# Editing a nanobody against ribosomal protein uL23

The target is uL23, a protein of the large ribosomal subunit, from the Parcubacteria group. The site joins a stretch near its N terminus, the end of a helix and the C-terminal tail.

Target sequence: MKKHPGNIIISPRITEKGAYMSESGVYVFNVALTANKKEIGEAITELFKVTPRSVRVAHIPRKQVVTRNTNRKGMTAGGKKAYVYLKKGDKIEIV

The binder is a 124-residue nanobody, starting as: EVQLVESGGGLVQPGGSLRLSCAASGFTDRISAYGWFRQAPGQEREFVALIVTRFPLTDYSDSAKGRFTISRDNAKNTVYLQMNSLKPEDTGVYFCAAAEALLGLRRPESYDYWGQGTQVTVSS

The two are predicted to dock like this:
């Protein structure tokens, strides 16, 4: 079942340039913990009308040591981010 | 299908205030942003303000910045435009618009659904 793109892409991540866009064609987004690369790529295409050349995901660990007997990592995970690599010339411009 | 119905327009004196409402109905879960545009006679539609539904992002035209505030009530599926310190130059038909994609939201061409508009007249 395909998730709604708005449920996959949570928000752009703000950089030191004060924007969620990059001159190098790499954009970083906070994404749903359950999102995979394929879903993220499809959501980017649907929301921003560009097809990324690749998507990489990364776990954002929190340095809160949750020493749980059950090893429940999901309850303390910091989040998930996606690095969205665009084709040369493509840009994500919300405004 | 999404329907947008604007209300709250009217006649107001310079320096006055109005609050426009845009009630959205239908299949709105695909809407990623709402915008307000205005059109004076003989001119093209002009961007006024936008609000993204997915995360806290708003934007305003230079003429609206500092005087107008866009907001949204998720429970009522309604978008508002609070207009303060109105000037005769603000006169026009104000349109609510909705977009499924998050691309180029200052441009009217980026919006998929449009209301019929509400007249705002600022005059002595």
């Amino acid at each position: 079942m395909k998730k709604h793109p708005g449920n996959i892409i949570i928000s752009p991540r703000i950089t030191e340039k004060g924007a969620y866009m990059s001159e190098s064609g790499v954009y970083v987004f906070n994404v749903a913990l359950t999102a995979n690369k394929k879903e993220i790529g499809e959501a980017i295409t649907e929301l921003f009308k560009v097809t990324p050349r690749s998507v990489r995901v990364a776990h954002i660990p929190r340095k809160q040591v949750v020493t749980r007997n059950t090893n429940r990592k999901g309850m303390t995970a910091g989040g998930k981010k996606a690095y969205v690599y665009l084709k040369k010339g493509d840009k994500i411009e919300i405004v | 299908e999404v329907q947008l119905v604007e209300s709250g327009g009217g006649l107001v004196q310079p320096g006055g205030s109005l609050r426009l409402s845009c009630a959205a109905s239908g299949f709105t879960d695909r809407i990623s942003a709402y915008g307000w545009f205005r059109q004076a006679p003989g001119q093209e539609r002009e961007f006024v303000a936008l609000i993204v539904t997915r995360f806290p992002l708003t934007d305003y035209s230079d003429s609206a910045k500092g005087r107008f505030t866009i907001s949204r009530d998720n429970a009522k599926n309604t978008v508002y435009l609070q207009m303060n310190s109105l000037k005769p130059e603000d006169t026009g038909v104000y349109f609510c618009a909705a977009a499924e994609a998050l691309l180029g939201l200052r441009r009217p061409e980026s919006y998929d659904y449009w209301g019929q508009g509400t007249q705002v007249t600022v005059s002595s």

All structures and binding changes here come from a computational assessment of predicted interfaces, and none is measured. Numbering is sequential along each chain and follows no antibody scheme.

At the start, the binder's CDR2 lies against target G6, S11 and P12 and reaches the tail at I94 and V95. CDR3 covers target L47, F48 and K49 at the helix end and makes backbone hydrogen bonds with target L47, E93 and I94. Each design is made from the best one so far, called the parent sequence.

## F55->I + L102->R

Against the target, the F55->I + L102->R design is predicted to perform far worse than the parent sequence. Binder F55 originally covers target S11, P12 and I94, while binder L102 rests on target L47 and F48. The edited binder cannot be placed reliably, so its contacts are unknown. Removing a ring and bringing charge to a hydrophobic patch could both hurt, and neither edit is kept.

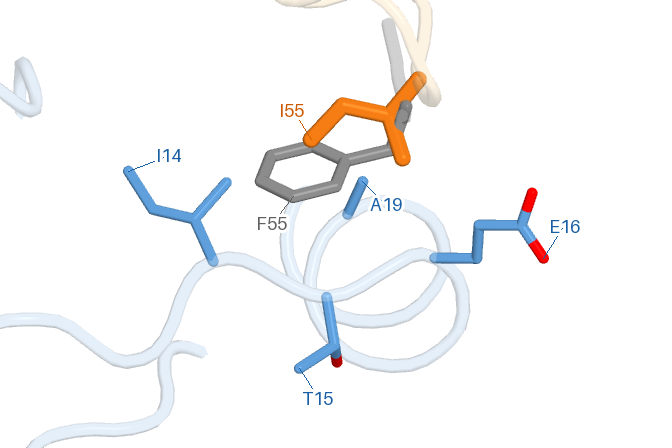
F55->I near target I14, T15, E16 and A19, with the old binder overlaid on the new pose, the old side chain gray, the new one orange and target residues blue. Throughout, dashed lines are the polar contacts of just the one model drawn; a bond that most other predictions lack is treated as absent in the text.

## L103->Q

The prediction for L103->Q is affinity-enhancing. In CDR3, leucine offers only nonpolar contact with target F48 and K49. Glutamine stays against F48, meets target I92 and hydrogen-bonds to the backbone of target F48, K91 and E93. Its amide probably helps by tying the helix end to the tail. Binder L50 also reaches target V95, and this design becomes the parent sequence.

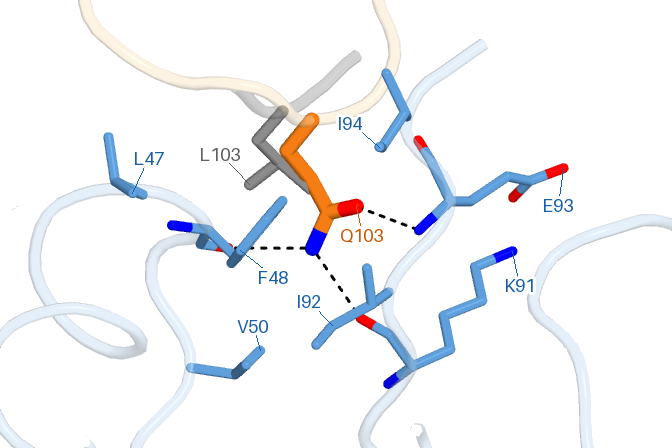
L103->Q among target F48, K91, I92 and E93.

## D59->L

With the parent sequence as the baseline, D59->L lowers predicted affinity. Either side chain at this CDR2 position touches target V95, but binder R54 loses target G6, and binder F55 and L102 lose target I94. The cost may lie in those wider shifts, and D59 stays.

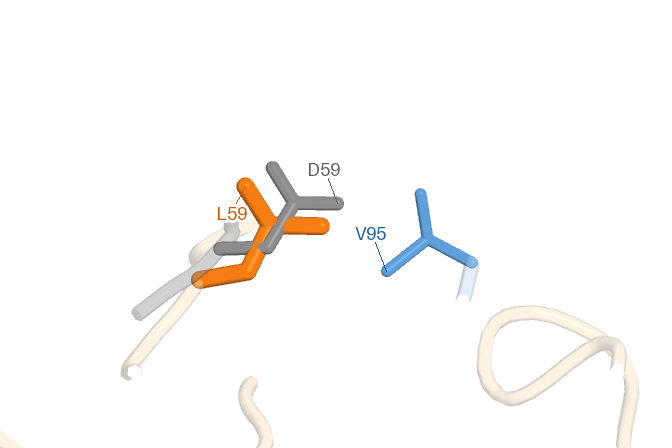
D59->L beside target V95.

## R54->V + G104->K

Computed affinity for R54->V + G104->K improves over the parent sequence. In CDR2, valine trades arginine's contact with target G6 for target L47, a suitably hydrophobic partner. In CDR3, lysine keeps the backbone bonds to target E93 and I94 and lays its side chain along E93. Some packing against the tail is lost elsewhere. Either edit could supply the gain, and both are carried forward.

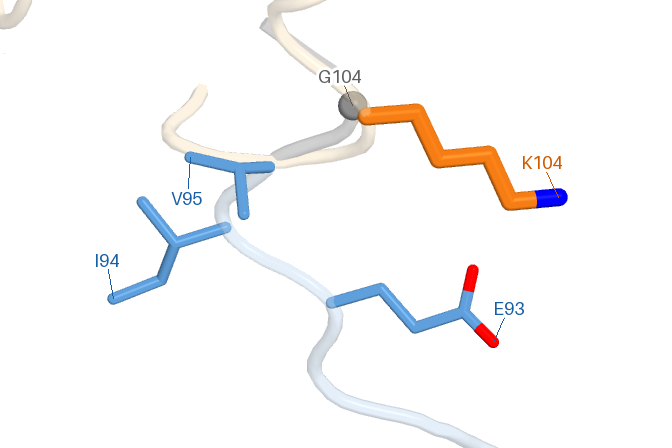
G104->K with target E93, I94 and V95.

## K104->H

The K104->H design is predicted to perform on par with the parent sequence. Histidine preserves the backbone bonds to target E93 and I94 and leans on E93 as lysine does, suggesting that the main chain matters most here. Added CDR2 contacts with target G6, I9 and I10 bring no evident benefit, and K104 stays.

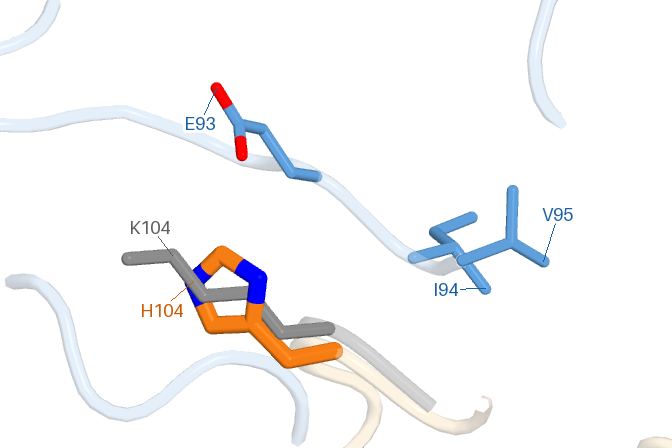
K104->H alongside target E93, I94 and V95.

## L57->Y + L105->Y

The prediction for L57->Y + L105->Y is strongly affinity-reducing. Binder position 57 in CDR2 only grazes the tail before and after. In CDR3, Y105 keeps leucine's backbone bond and contact with target I94 and adds V95, but binder F55 loses target I94 and binder D59 loses target V95. The larger rings may displace their neighbours, though neither can be blamed alone. Both edits are dropped.

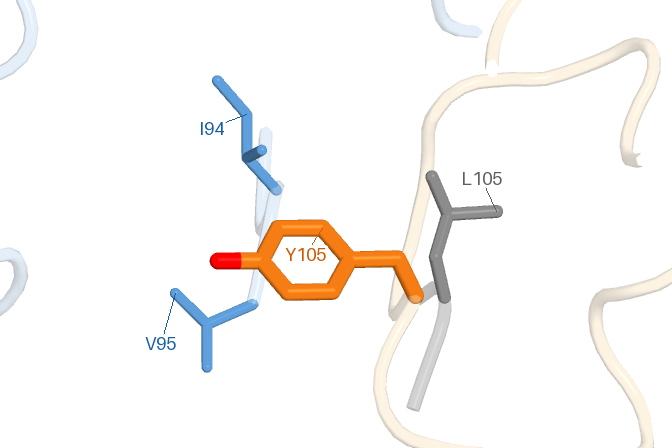
L105->Y next to target I94 and V95.

## S32->M + L105->I

Relative to the parent sequence, S32->M + L105->I raises modelled affinity. In CDR1, serine hardly reaches target L47, whereas the longer methionine settles against E46 and L47 on the target helix. Isoleucine holds target I94 much as leucine does. Binder V54 gains target G6, and binder R106 replaces D59 against target V95. Both edits enter the parent sequence.

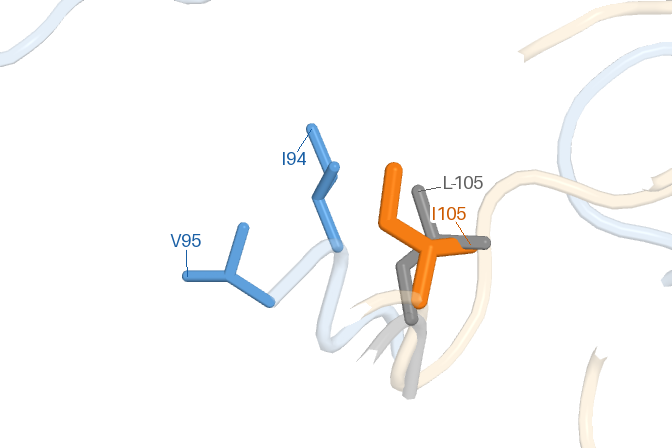
L105->I with target I94 and V95.

## I105->L

Computed affinity for I105->L shows no real departure from the parent sequence. Both isomers lie against target I94 and bond to its backbone, while target V95 passes from binder R106 back to D59. Since this reversal costs little or nothing, methionine at binder position 32 probably explains the preceding gain. I105 is retained.

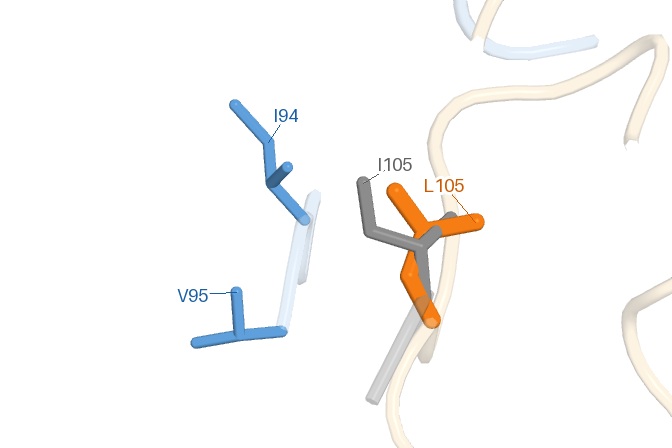
I105->L beside target I94 and V95.

## Q103->Y

Against the target, the Q103->Y design is expected to perform worse than the parent sequence. Tyrosine gives up glutamine's hydrogen bonds to the backbone of target F48, K91 and E93 and merely brushes E93 and I94. The rigid ring seems unable to sit where the amide does, so Q103 stays.

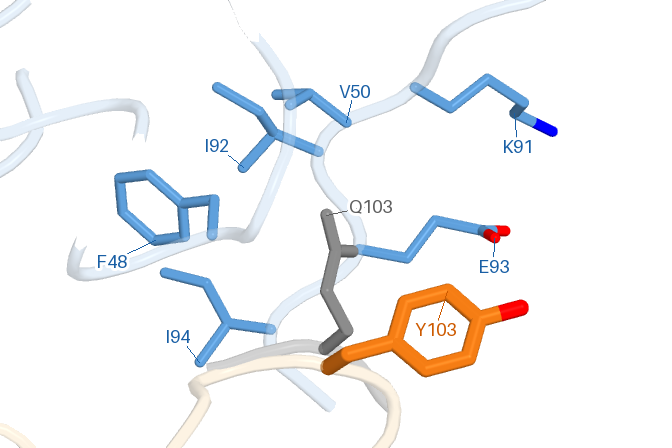
Q103->Y near target F48, K91, E93 and I94.

## Q103->P

The prediction for Q103->P is strongly affinity-reducing. Proline still touches target F48 but has no amide side chain for glutamine's hydrogen bonds. Binder K104 and I105 also lose their backbone pairing with the target tail at E93 and I94. Proline's constrained backbone probably bends this part of CDR3 out of register, which would explain the larger penalty than with tyrosine. The edit is dropped.

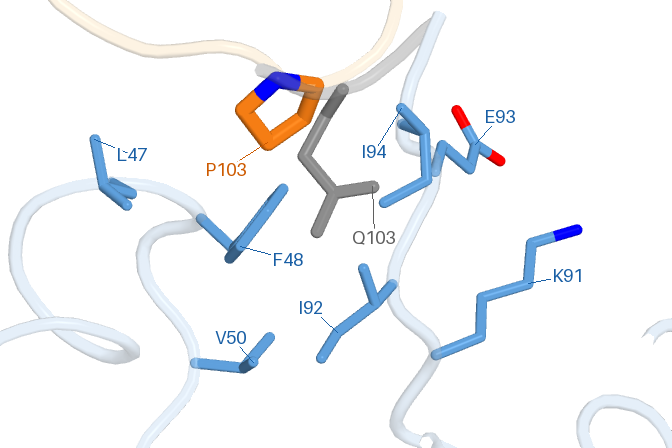
Q103->P among target F48, K91, E93 and I94.

## F55->L

With the parent sequence as the baseline, F55->L lowers predicted affinity. The CDR2 phenylalanine spans the target strand at I10, S11 and P12, while leucine reaches only I9 and I10. Binder D29 also loses a hydrogen bond to target H4, and binder V54 leaves target G6. A broad, flat ring appears to cover this strand better, and F55 stays.

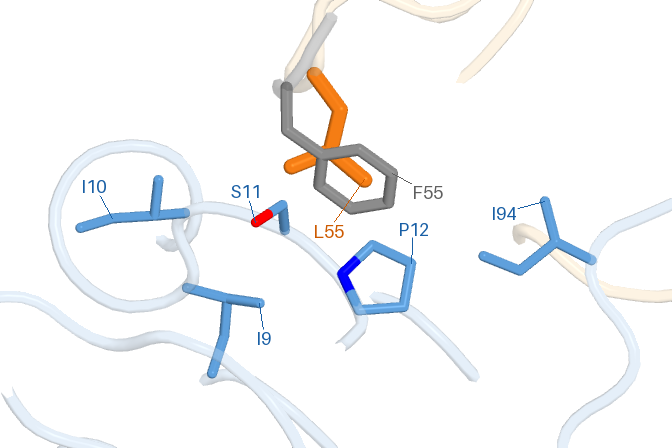
F55->L with target I9, I10, S11 and P12.

## M32->Y

Computed affinity for M32->Y improves over the parent sequence. Tyrosine keeps methionine's contacts with target E46 and L47, extends to target P5 and hydrogen-bonds to E46. Binder E100 also gains a backbone hydrogen bond to target K49. A ring with a polar tip seems well matched to this partly hydrophobic, partly acidic patch, and Y32 is carried forward.

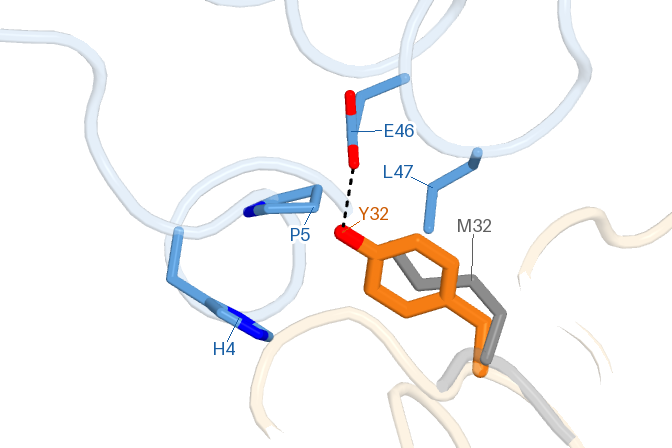
M32->Y among target H4, P5, E46 and L47.

## K104->E + I105->L

The K104->E + I105->L design is predicted to perform about as well as the parent sequence. Glutamate forms a salt bridge with target K91 but sits near the like charge of target E93, and these effects may cancel. Leucine takes isoleucine's place against target I94, and both positions keep their backbone bonds to the tail. Neither edit is adopted.

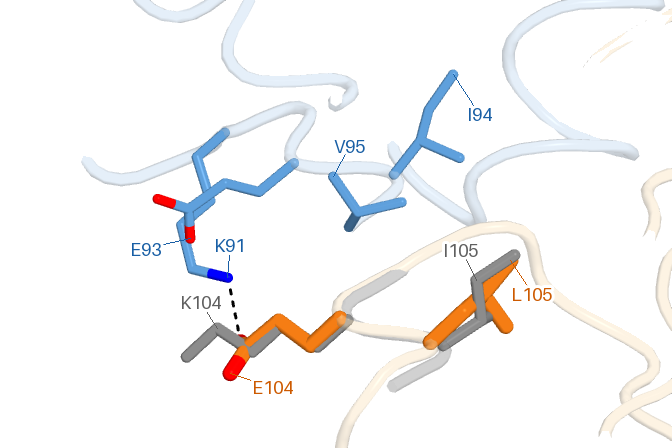
K104->E + I105->L with target K91, E93, I94 and V95.

## R30->G

The prediction for R30->G is affinity-neutral. This CDR1 arginine only skims target E46, and glycine makes no persistent target contact. Despite the opposite charges, the arginine apparently contributes little. The parent sequence is unchanged.

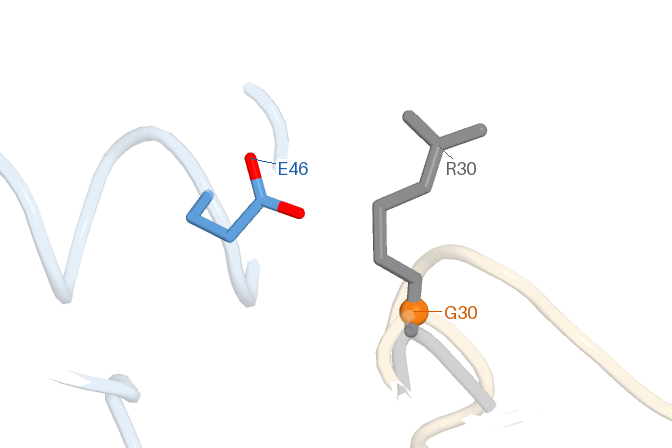
R30->G near target E46.

## L57->Q

Relative to the parent sequence, L57->Q keeps modelled affinity at baseline. Leucine is only just within reach of target I94 and V95, and glutamine is similarly loose against these and P12. Binder F55 loses target I9 without evident cost. This position seems peripheral enough to accept a polar group, but L57 is retained.

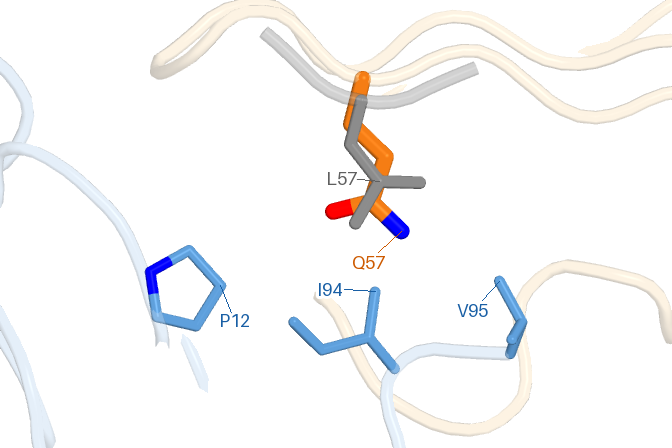
L57->Q near target P12, I94 and V95.

## Y32->T

Computed affinity for Y32->T declines from the parent sequence. Threonine loses target P5 and E46, hydrogen bond included, and scarcely meets L47. The bond from binder E100 to target K49 goes too. Like the original serine, threonine is probably too short to cross the gap, so Y32 stays.

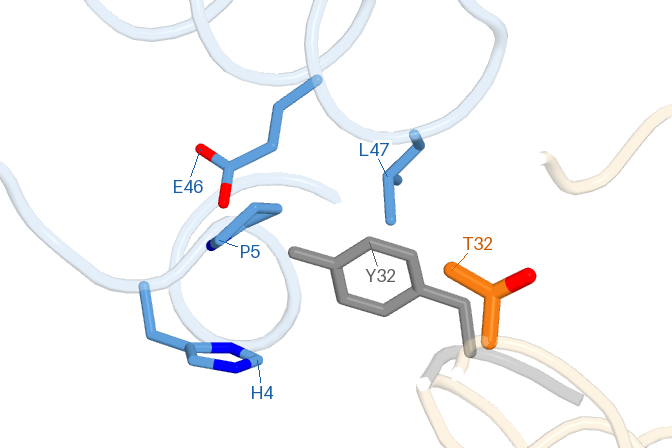
Y32->T with target H4, P5, E46 and L47.

## V54->W

Against the target, the V54->W design is predicted to perform worse than the parent sequence. Valine touches just target G6 and L47. Tryptophan spreads over target I9 through P12, F29, L47 and F48, and hydrogen-bonds to the backbone of I9 and I10. These richer contacts do not explain the decline. Binder F55 does lose target I9 and I94, so the indole may crowd its neighbour. V54 stays.

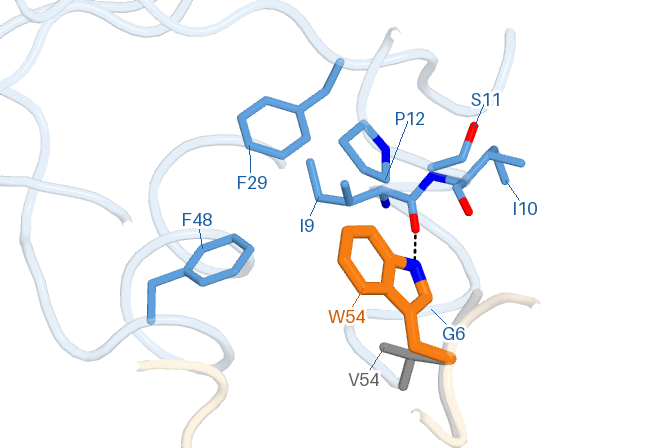
V54->W among target I9, I10, S11, P12, F29 and F48.

## R30->F + D59->Y

The prediction for R30->F + D59->Y is affinity-neutral. Phenylalanine stays as marginal to target E46 as arginine. Tyrosine turns aspartate's glancing contact with target V95 into a closer one, and binder L50 joins it there. Extra coverage of this terminal residue seems to add little, although the edits could offset each other. Neither is kept.

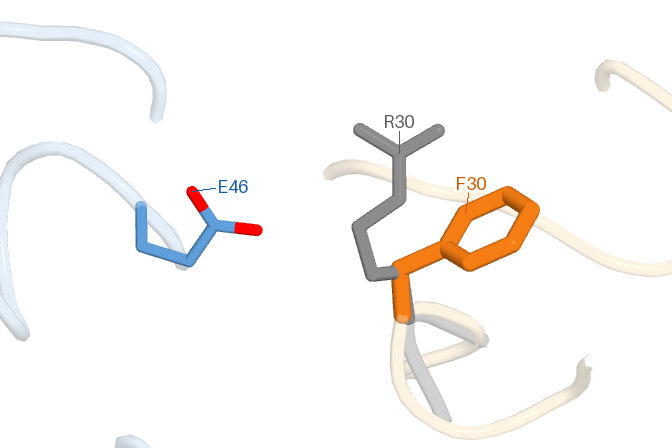
R30->F beside target E46.

## S32->Y + R54->V + L103->Q + G104->K + L105->I

The best design overall is the one produced by M32->Y. It carries these five edits, has a confidently modelled interface and is predicted to bind far better than the start.

Final sequence: EVQLVESGGGLVQPGGSLRLSCAASGFTDRIYAYGWFRQAPGQEREFVALIVTVFPLTDYSDSAKGRFTISRDNAKNTVYLQMNSLKPEDTGVYFCAAAEALQKIRRPESYDYWGQGTQVTVSS

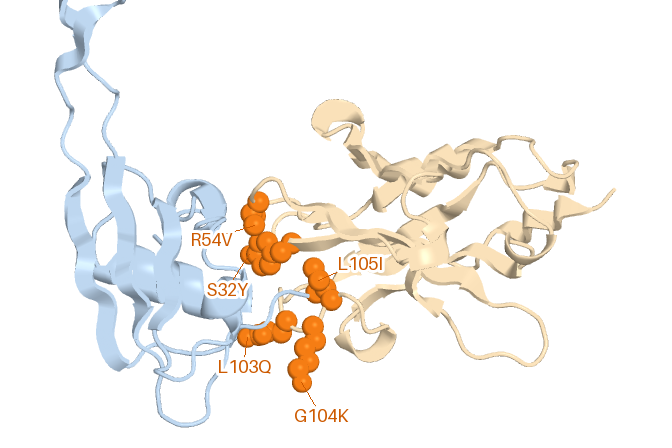
The whole final complex, with the target pale blue, the binder pale orange and the side chains that differ from the start as orange spheres.

## What this target wants from a binder

The predictions favor a CDR3 that pairs its backbone with the target, through binder L102 at the helix end and positions 104 and 105 along the tail. Between them, glutamine at 103 bridges both target segments and outperforms leucine, tyrosine and especially proline. Binder position 104 accepts lysine, histidine or glutamate, while 105 suits isoleucine or leucine against target I94.

Around this core, the predictions favor a long side chain at binder position 32, preferably tyrosine, reaching target P5, E46 and L47. They also favor phenylalanine at 55 over the target strand, with a compact valine beside it at 54, though valine's gain appears only together with G104->K. Binder position 30 looks permissive, and 57 tolerates glutamine.

They argue against short side chains at binder position 32, tryptophan at 54 and leucine at 55 or 59, and strongly against the pairs F55->I + L102->R and L57->Y + L105->Y. Added bulk or contact alone does not reliably raise predicted affinity, so any new side chain should leave the backbone pairing and the seat of binder F55 intact.